# Side-chain changes in a nanobody against a Niveibacterium RT0821/Lpp0805 family surface protein

Target sequence: MQVRRFTYMCALGLVLGAQQAAAFNIQFASEVPSAHFSEADRATHEQMLRTLLATAPDGKRMSWDNPGTRSGGAAVARRTTAQQGKRCRDVQIKTYFRALKADNTMRACQGEDGNWTLAN

Starting nanobody (VHH): QVQLVESGGGLVQAGGSLRLSCAASGFTDDVWRMEWYRQAPGKEREGVAAINSYGHGTRYADSVKGRFTISRDNAKNTVYLQMNSLKPEDTAVYYCNVVAGPDIFPTKQYWGQGTQVTVSA

A model of the two together, with the target as the first chain:
């Protein structure tokens, strides 16, 4: 039996709750500490994030700090699930460079190549 | 190999409009975000408008909200800045910036050479 048309729902009613489109937390790159990291600090930060996403249990914090450049970062992953056959995690990332600070949370999923891409 | 080519700058009277374009080529990684910055003489470079690659998020500097609109054409890998109601204080070199990478932490930025916008009183 085919699913029926729902023309009957045009009467009154109702509608439901507004969902705003999920807004991305978009910032200019100049406001983000990682945009100012030295090449070495950037490599350290990226290695920490790859290790965190690949191996850290939910809730386990990883961090790095370079007092010489006044730079650092920390992250924690949570809510690891399988979505459409991919392993996906929420990751909260905190960074600093001098007085600049950022705290961003995003959801990422791991592809077959091992790279992590942003999920919705 | 990556190239960013800005165009559309020029001299315009206050109250006028210009449309800047930044055509990006040579990227093999995902482009995550495209941005416009500007730098007036004697001032630091400041962000003007940003748009993420998936089209949902935009951000504007307070000084340009309501007058400037950022948009992109993913098929052409091009970002635009429509600038309306221009004021002399909008005079600056405008730079395109692209953030790209193969992963969720794109750390590589690419900058264009800049295009001059001059707004006369």
């Amino acid at each position: 039996m085919q699913v029926r048309r729902f023309t009957y729902m045009c009467a009154l009613g109702l509608v439901l709750g507004a969902q705003q489109a999920a807004a991305f937390n978009i910032q200019f790159a100049s406001e983000v500490p990682s945009a100012h990291f030295s090449e070495a600090d950037r490599a350290t930060h990226e290695q920490m994030l790859r290790t965190l996403l690949a191996t850290a249990p939910d809730g386990k914090r990883m961090s790095w700090d370079n007092p010489g450049t006044r730079s650092g970062g920390a992250a924690v992953a949570r809510r690891t699930t399988a979505q459409q056959g991919k392993r996906c995690r929420d990751v909260q990332i905190k960074t600093y460079f001098r007085a600049l600070k950022a705290d961003n949370t995003m959801r990422a999923c791991q592809g077959e190549d091992g790279n992590w891409t942003l999920a919705n | 190999q990556v190239q960013l080519v800005e165009s559309g700058g020029g001299l315009v009277q206050a109250g006028g409009s210009l449309r800047l374009s930044c055509a990006a080529s040579g990227f093999t990684d995902d482009v995550w975000r495209m941005e416009w910055y500007r730098q007036a003489p004697g001032k630091e470079r400041e962000g003007v408008a940003a748009i993420n690659s998936y089209g949902h998020g935009t951000r504007y500097a307070d000084s340009v909200k309501g007058r400037f609109t950022i948009s992109r054409d993913n098929a052409k890998n091009t970002v635009y800045l429509q600038m309306n109601s221009l004021k002399p204080e909008d005079t600056a070199v405008y730079y395109c910036n692209v953030v790209a990478g193969p992963d969720i932490f794109p750390t590589k930025q690419y900058w264009g050479q800049g295009t001059q916008v001059t707004v006369s009183a």

The site spanned a target loop (Ile26 to Glu31), a helical face (Glu46, Leu49, Arg50, Leu53), and strands carrying Met106, Ala108 and Asn115 to Leu118, followed by Ala119 and Asn120. The nanobody met the loop with CDR1, CDR2 and framework residues, and the helix and strands mainly with CDR3. Numbering is sequential along each chain, not by an antibody scheme.

Every structure and effect on binding here was computed, not measured. Each variant was compared with its parent, the best design up to that point.

## G47S and F105I

The short version for G47S with F105I: likely worse binding. In the parent, framework Gly47 grazed target Phe28, while CDR3 Phe105 rested on target Leu49 and Leu53. The variant could not be placed reliably, so its contacts were unknown, and neither change could be blamed alone.

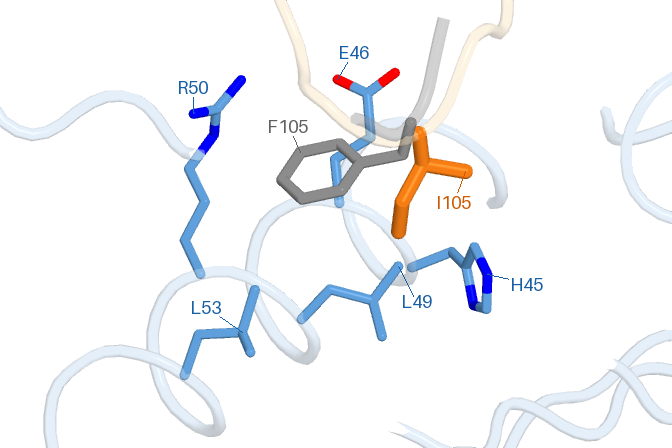
F105I overlaid on the parent's pose near target Leu49 and Leu53, with the old side chain gray, the new one orange and target residues blue. Here and below, any dashes link polar atoms that lie close in one sampled model; a bond that most other predictions lack is treated as absent in the text.

## T107D

Predicted binding, given T107D, dropped. CDR3 Thr107 had touched target Arg42 and hydrogen-bonded to target Glu46. No dependable pose emerged, but placing one carboxylate beside another could plausibly have caused repulsion.

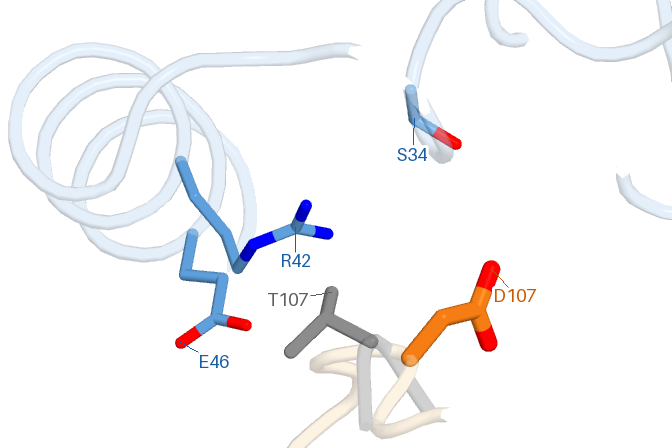
T107D overlaid on the parent's pose near target Arg42 and Glu46.

## G47R and T107R

From what the model said, G47R with T107R likely diminished binding. The arrangement of the complex became uncertain. Arginine might have paired with target Glu46, but it also brought positive charge toward target Arg42, and the second arginine added bulk near target Phe28.

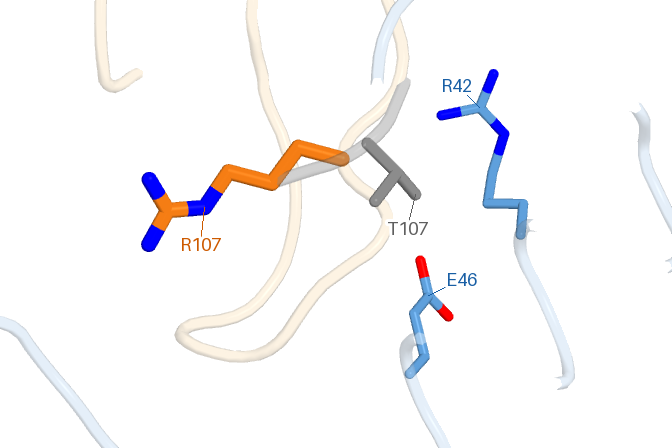
T107R overlaid on the parent's pose near target Arg42 and Glu46.

## G47D

Computationally, the binder carrying G47D bound less favorably than the parent, again without a trustworthy pose. An acid probably suited neither the greasy ring of target Phe28 nor the nearby charge of target Glu31.

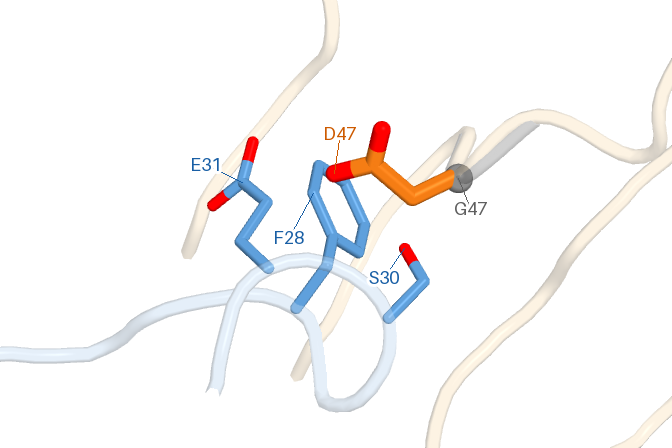
G47D overlaid on the parent's pose near target Phe28, Ser30 and Glu31.

## D103I and I104D

Note on D103I with I104D: predicted binding went down. In CDR3, Asp103 had formed a salt bridge with target Arg50. Ile104 had nestled among target Met106, Ala108, Trp116, Thr117 and Leu118, pairing backbones with Trp116. The variant's pose was unresolved, but the swap presumably cost the salt bridge and put a charge on a largely hydrophobic patch.

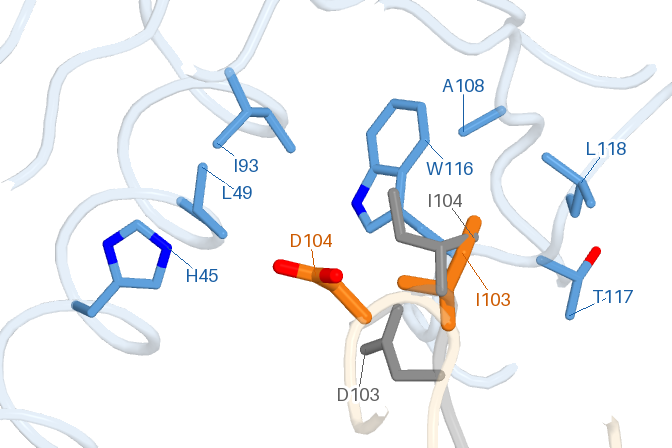
D103I and I104D overlaid on the parent's pose near target Leu49, Ala108, Trp116 and Leu118.

## G47P and S53K

The short version for G47P with S53K: likely better binding. Pro47 settled against target Phe28, which glycine had only brushed, although Ile104 lost touch with target Ala108. Neither serine nor lysine at CDR2 position 53 held a steady target contact. Proline's nonpolar ring offered the more visible explanation, but the changes were not separated. Both were carried forward.

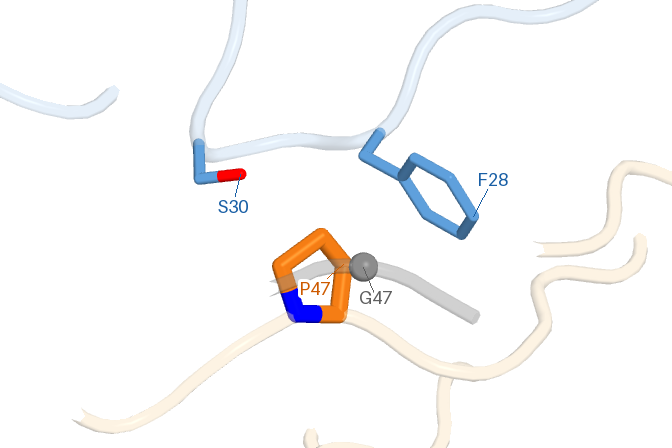
G47P beside target Phe28 and Ser30.

## N97R

Binding, given N97R, fell in the prediction. At the base of CDR3, arginine leaned on target Ala29, which asparagine had hardly reached. The added contact did not explain the decline, though confining a charge there may have been costly.

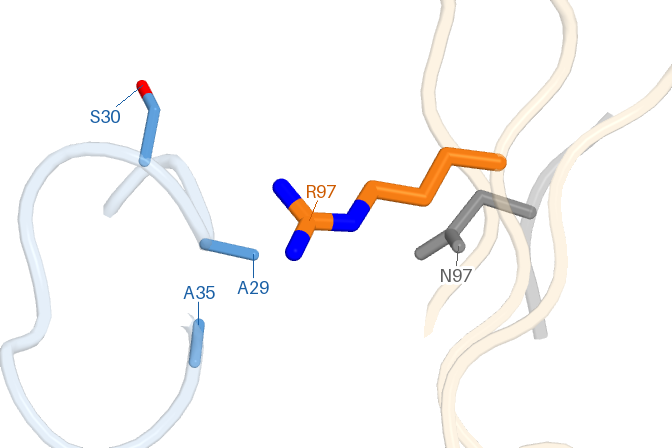
N97R with target Ala29, Ser30 and Ala35.

## Y54K

According to the model, Y54K likely left binding about the same. CDR2 Tyr54 had only skimmed target Leu118, and lysine found no lasting partner, while Phe105 picked up target Glu46. There was apparently little to lose in this parent, which was retained with its tyrosine.

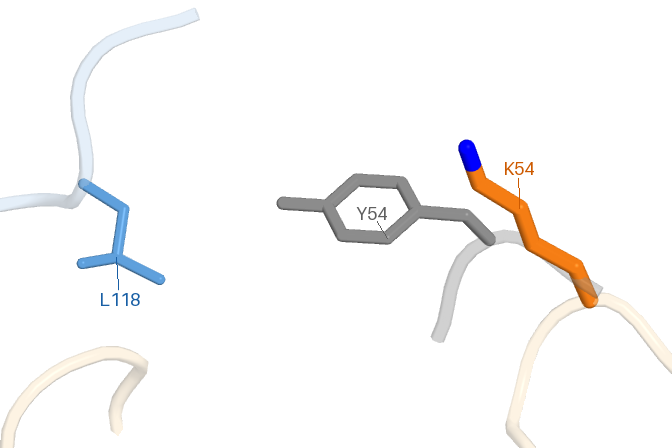
Y54K near target Leu118.

## I51F

Computationally, the I51F variant bound less well than the parent. Both side chains at this CDR2 position made only glancing contact with target Ile26, so the contacts left the result unexplained.

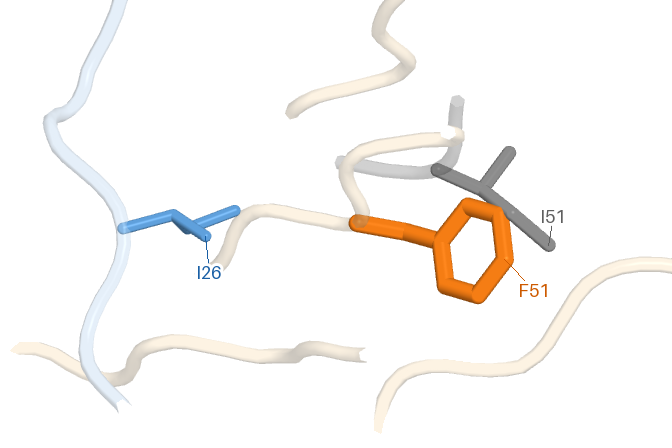
I51F near target Ile26.

## P106S

Note on P106S: predicted binding went up sharply. CDR3 Pro106 had scarcely met target Glu46, whereas serine hydrogen-bonded to target Arg50. Elsewhere, Pro47 reached target Glu31, Asn52 met target Leu118, and Tyr54 bonded to the Leu118 backbone. Binder Arg59 lost its salt bridge to target Glu31, and Gln109 its bond to the target Ala35 backbone.

A small hydroxyl suited this charged helix face, and removing proline may have let the loop resettle. This variant became the parent.

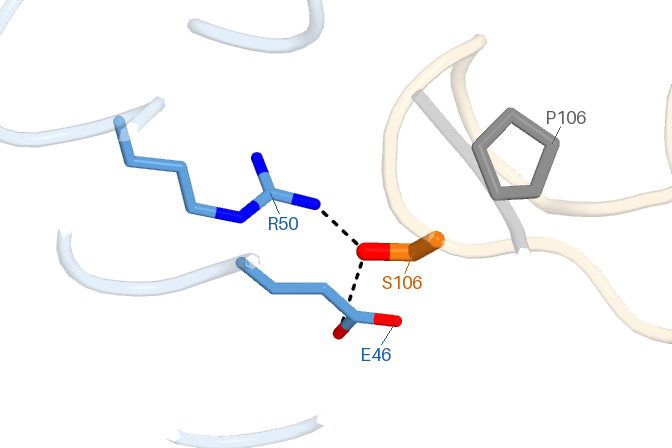
P106S with target Glu46 and Arg50.

## A49F and T107H

The short version for A49F with T107H: likely much worse binding. Framework Ala49 had lain at the fringe of target Phe28, and Thr107 by now only brushed target Glu46. Either ring could have caused crowding, but with no credible pose the cause stayed open.

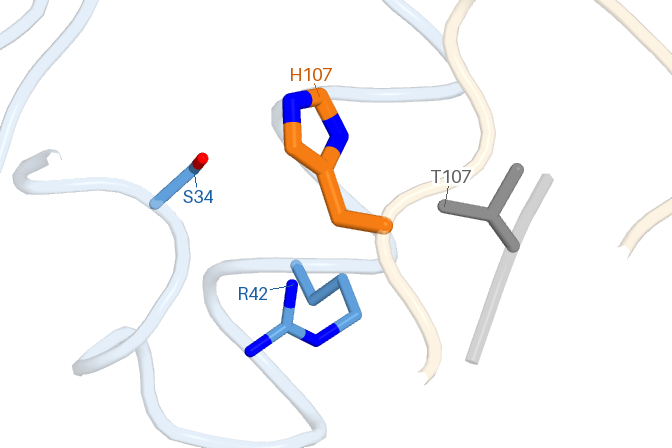
T107H overlaid on the parent's pose near target Ser34 and Arg42.

## Y54N and S106L

Expected binding, given Y54N with S106L, dropped steeply. Tyr54 had lain along target Leu118, Ala119 and Asn120, and asparagine kept none of those contacts. Leu106 touched target Glu46 and Arg50 but lacked serine's hydrogen bond. Binder Trp32 and Asn52 also left target Leu118. Either change could have driven the loss.

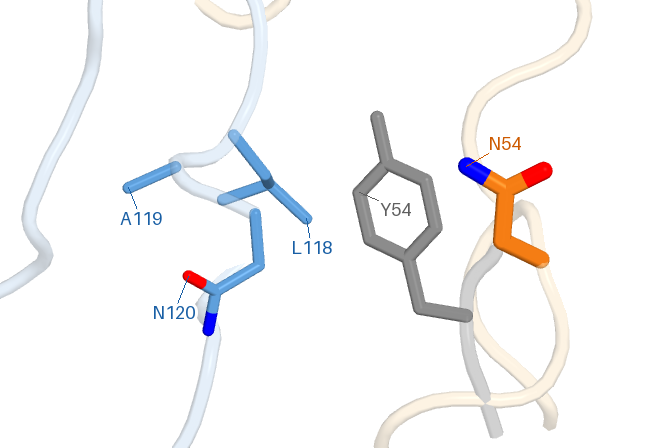
Y54N near target Leu118, Ala119 and Asn120.

## I104V

From what the model said, I104V likely enhanced binding. Valine preserved the backbone pairing with target Trp116 and traded contact with target Leu118 for target Met106. Phe105 gained target Val91 and Ile93, and framework Trp111 reached target Ser30, although Ser106 lost its bond to target Arg50. The shorter hydrophobe may have seated CDR3 more snugly, and it was kept.

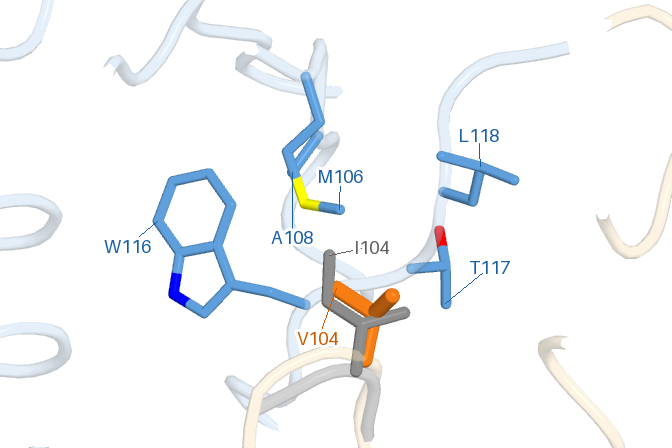
I104V among target Met106, Trp116, Thr117 and Leu118.

## Y54D

Computationally, the binder carrying Y54D bound far less favorably than the parent. Aspartate gave up tyrosine's backbone hydrogen bond and its coverage of target Leu118 to Asn120. Binder Trp32 lost target Leu118, and His56 lost its bond to the target Ala119 backbone.

Unlike the neutral Y54K, this change removed a well-engaged ring, which suggested that tyrosine had come to matter after P106S. The new negative charge may also have hurt.

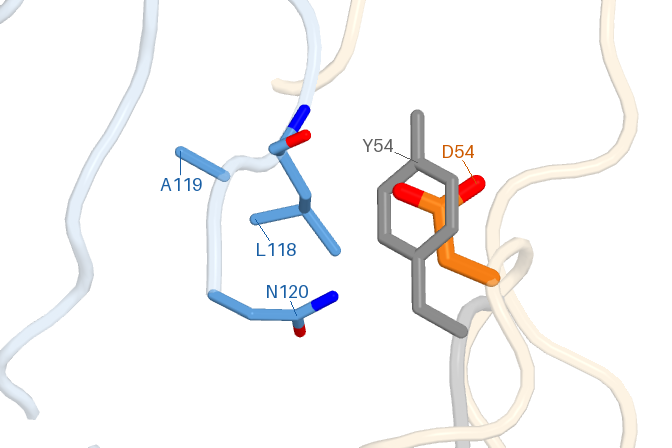
Y54D near target Leu118, Ala119 and Asn120.

## P47G and F105V

Note on P47G with F105V: predicted binding improved. The restored Gly47 replaced proline's contacts with target Phe28 and Glu31 by a backbone hydrogen bond to Glu31, and framework Tyr37 gained target Phe28. Phe105 had spread across the target's helix and strands, whereas valine stayed on the helix, at Glu46, Leu49 and Arg50.

Ser106 regained its bond to target Arg50, while Tyr54 lost its bond to target Leu118. A better fit may have outweighed the smaller hydrophobic footprint, though neither change was isolated. Both were carried forward.

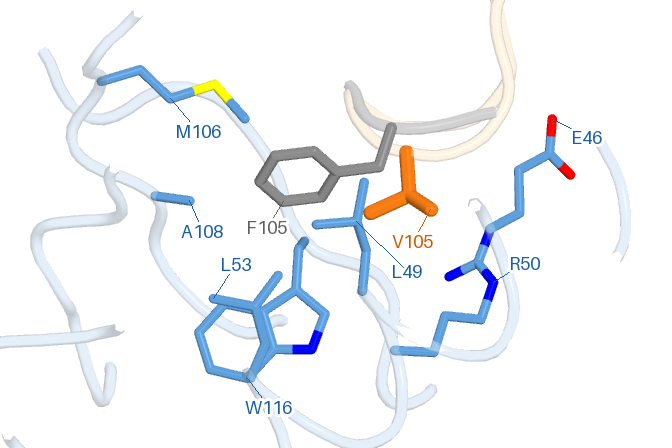
F105V with target Glu46, Leu49, Arg50 and Leu53.

## A50W and S106Y

The short version for A50W with S106Y: likely much worse binding. CDR2 Trp50 contacted target Phe28, as alanine already had. Tyr106 lay against target Glu46 without serine's hydrogen bonds to Glu46 and Arg50. Binder His56 and Asp103 also lost bonds to the target backbone. One or both large rings probably disturbed the fit.

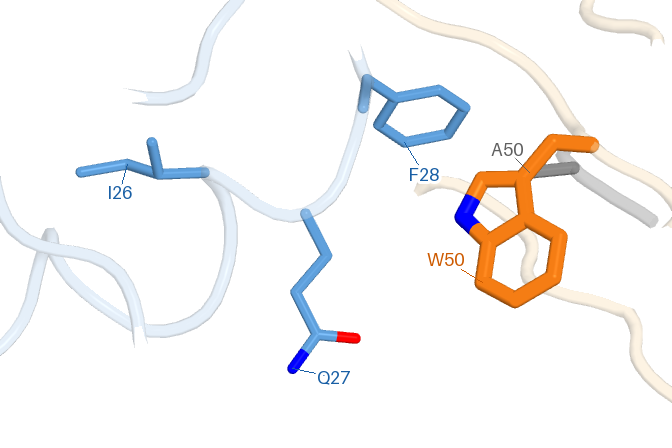
A50W with target Ile26, Gln27 and Phe28.

## What this target wants

The best design carried S53K, I104V, F105V and P106S, and its predicted binding was far better than at the start.

Final sequence: QVQLVESGGGLVQAGGSLRLSCAASGFTDDVWRMEWYRQAPGKEREGVAAINKYGHGTRYADSVKGRFTISRDNAKNTVYLQMNSLKPEDTAVYYCNVVAGPDVVSTKQYWGQGTQVTVSA

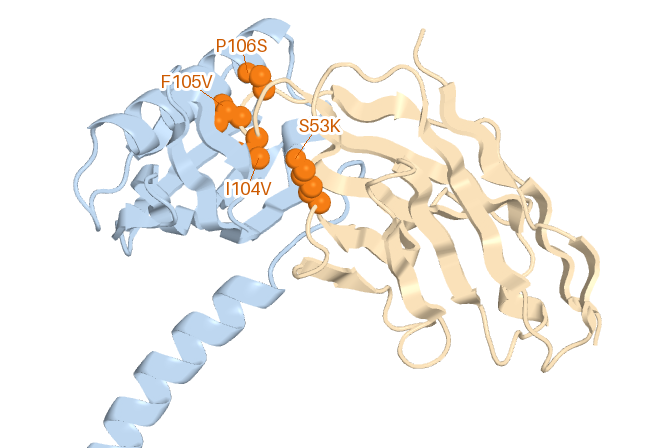
The final complex, with the target pale blue, the binder pale orange and changed side chains as orange spheres.

The predictions favored a CDR3 with an acid at 103 facing target Arg50, a compact hydrophobe at 104 pairing backbones with target Trp116, and a small hydroxyl at 106 for target Glu46 and Arg50. Valine at 105 fitted against target Leu49, though it was only tried alongside P47G.

Elsewhere, they favored keeping Tyr54 along target Leu118 to Asn120, and glycine or proline at 47 near target Phe28. Binder Glu35, Tyr37 and Arg59 hydrogen-bonded to the target loop's backbone but were never varied, and Lys53 had no demonstrated role.

The single changes to avoid were aspartate at 47, 54 or 107, arginine at 97 and phenylalanine at 51. Bulkier residues at 49, 50, 106 and 107 also fared poorly in the predictions, though only in paired changes.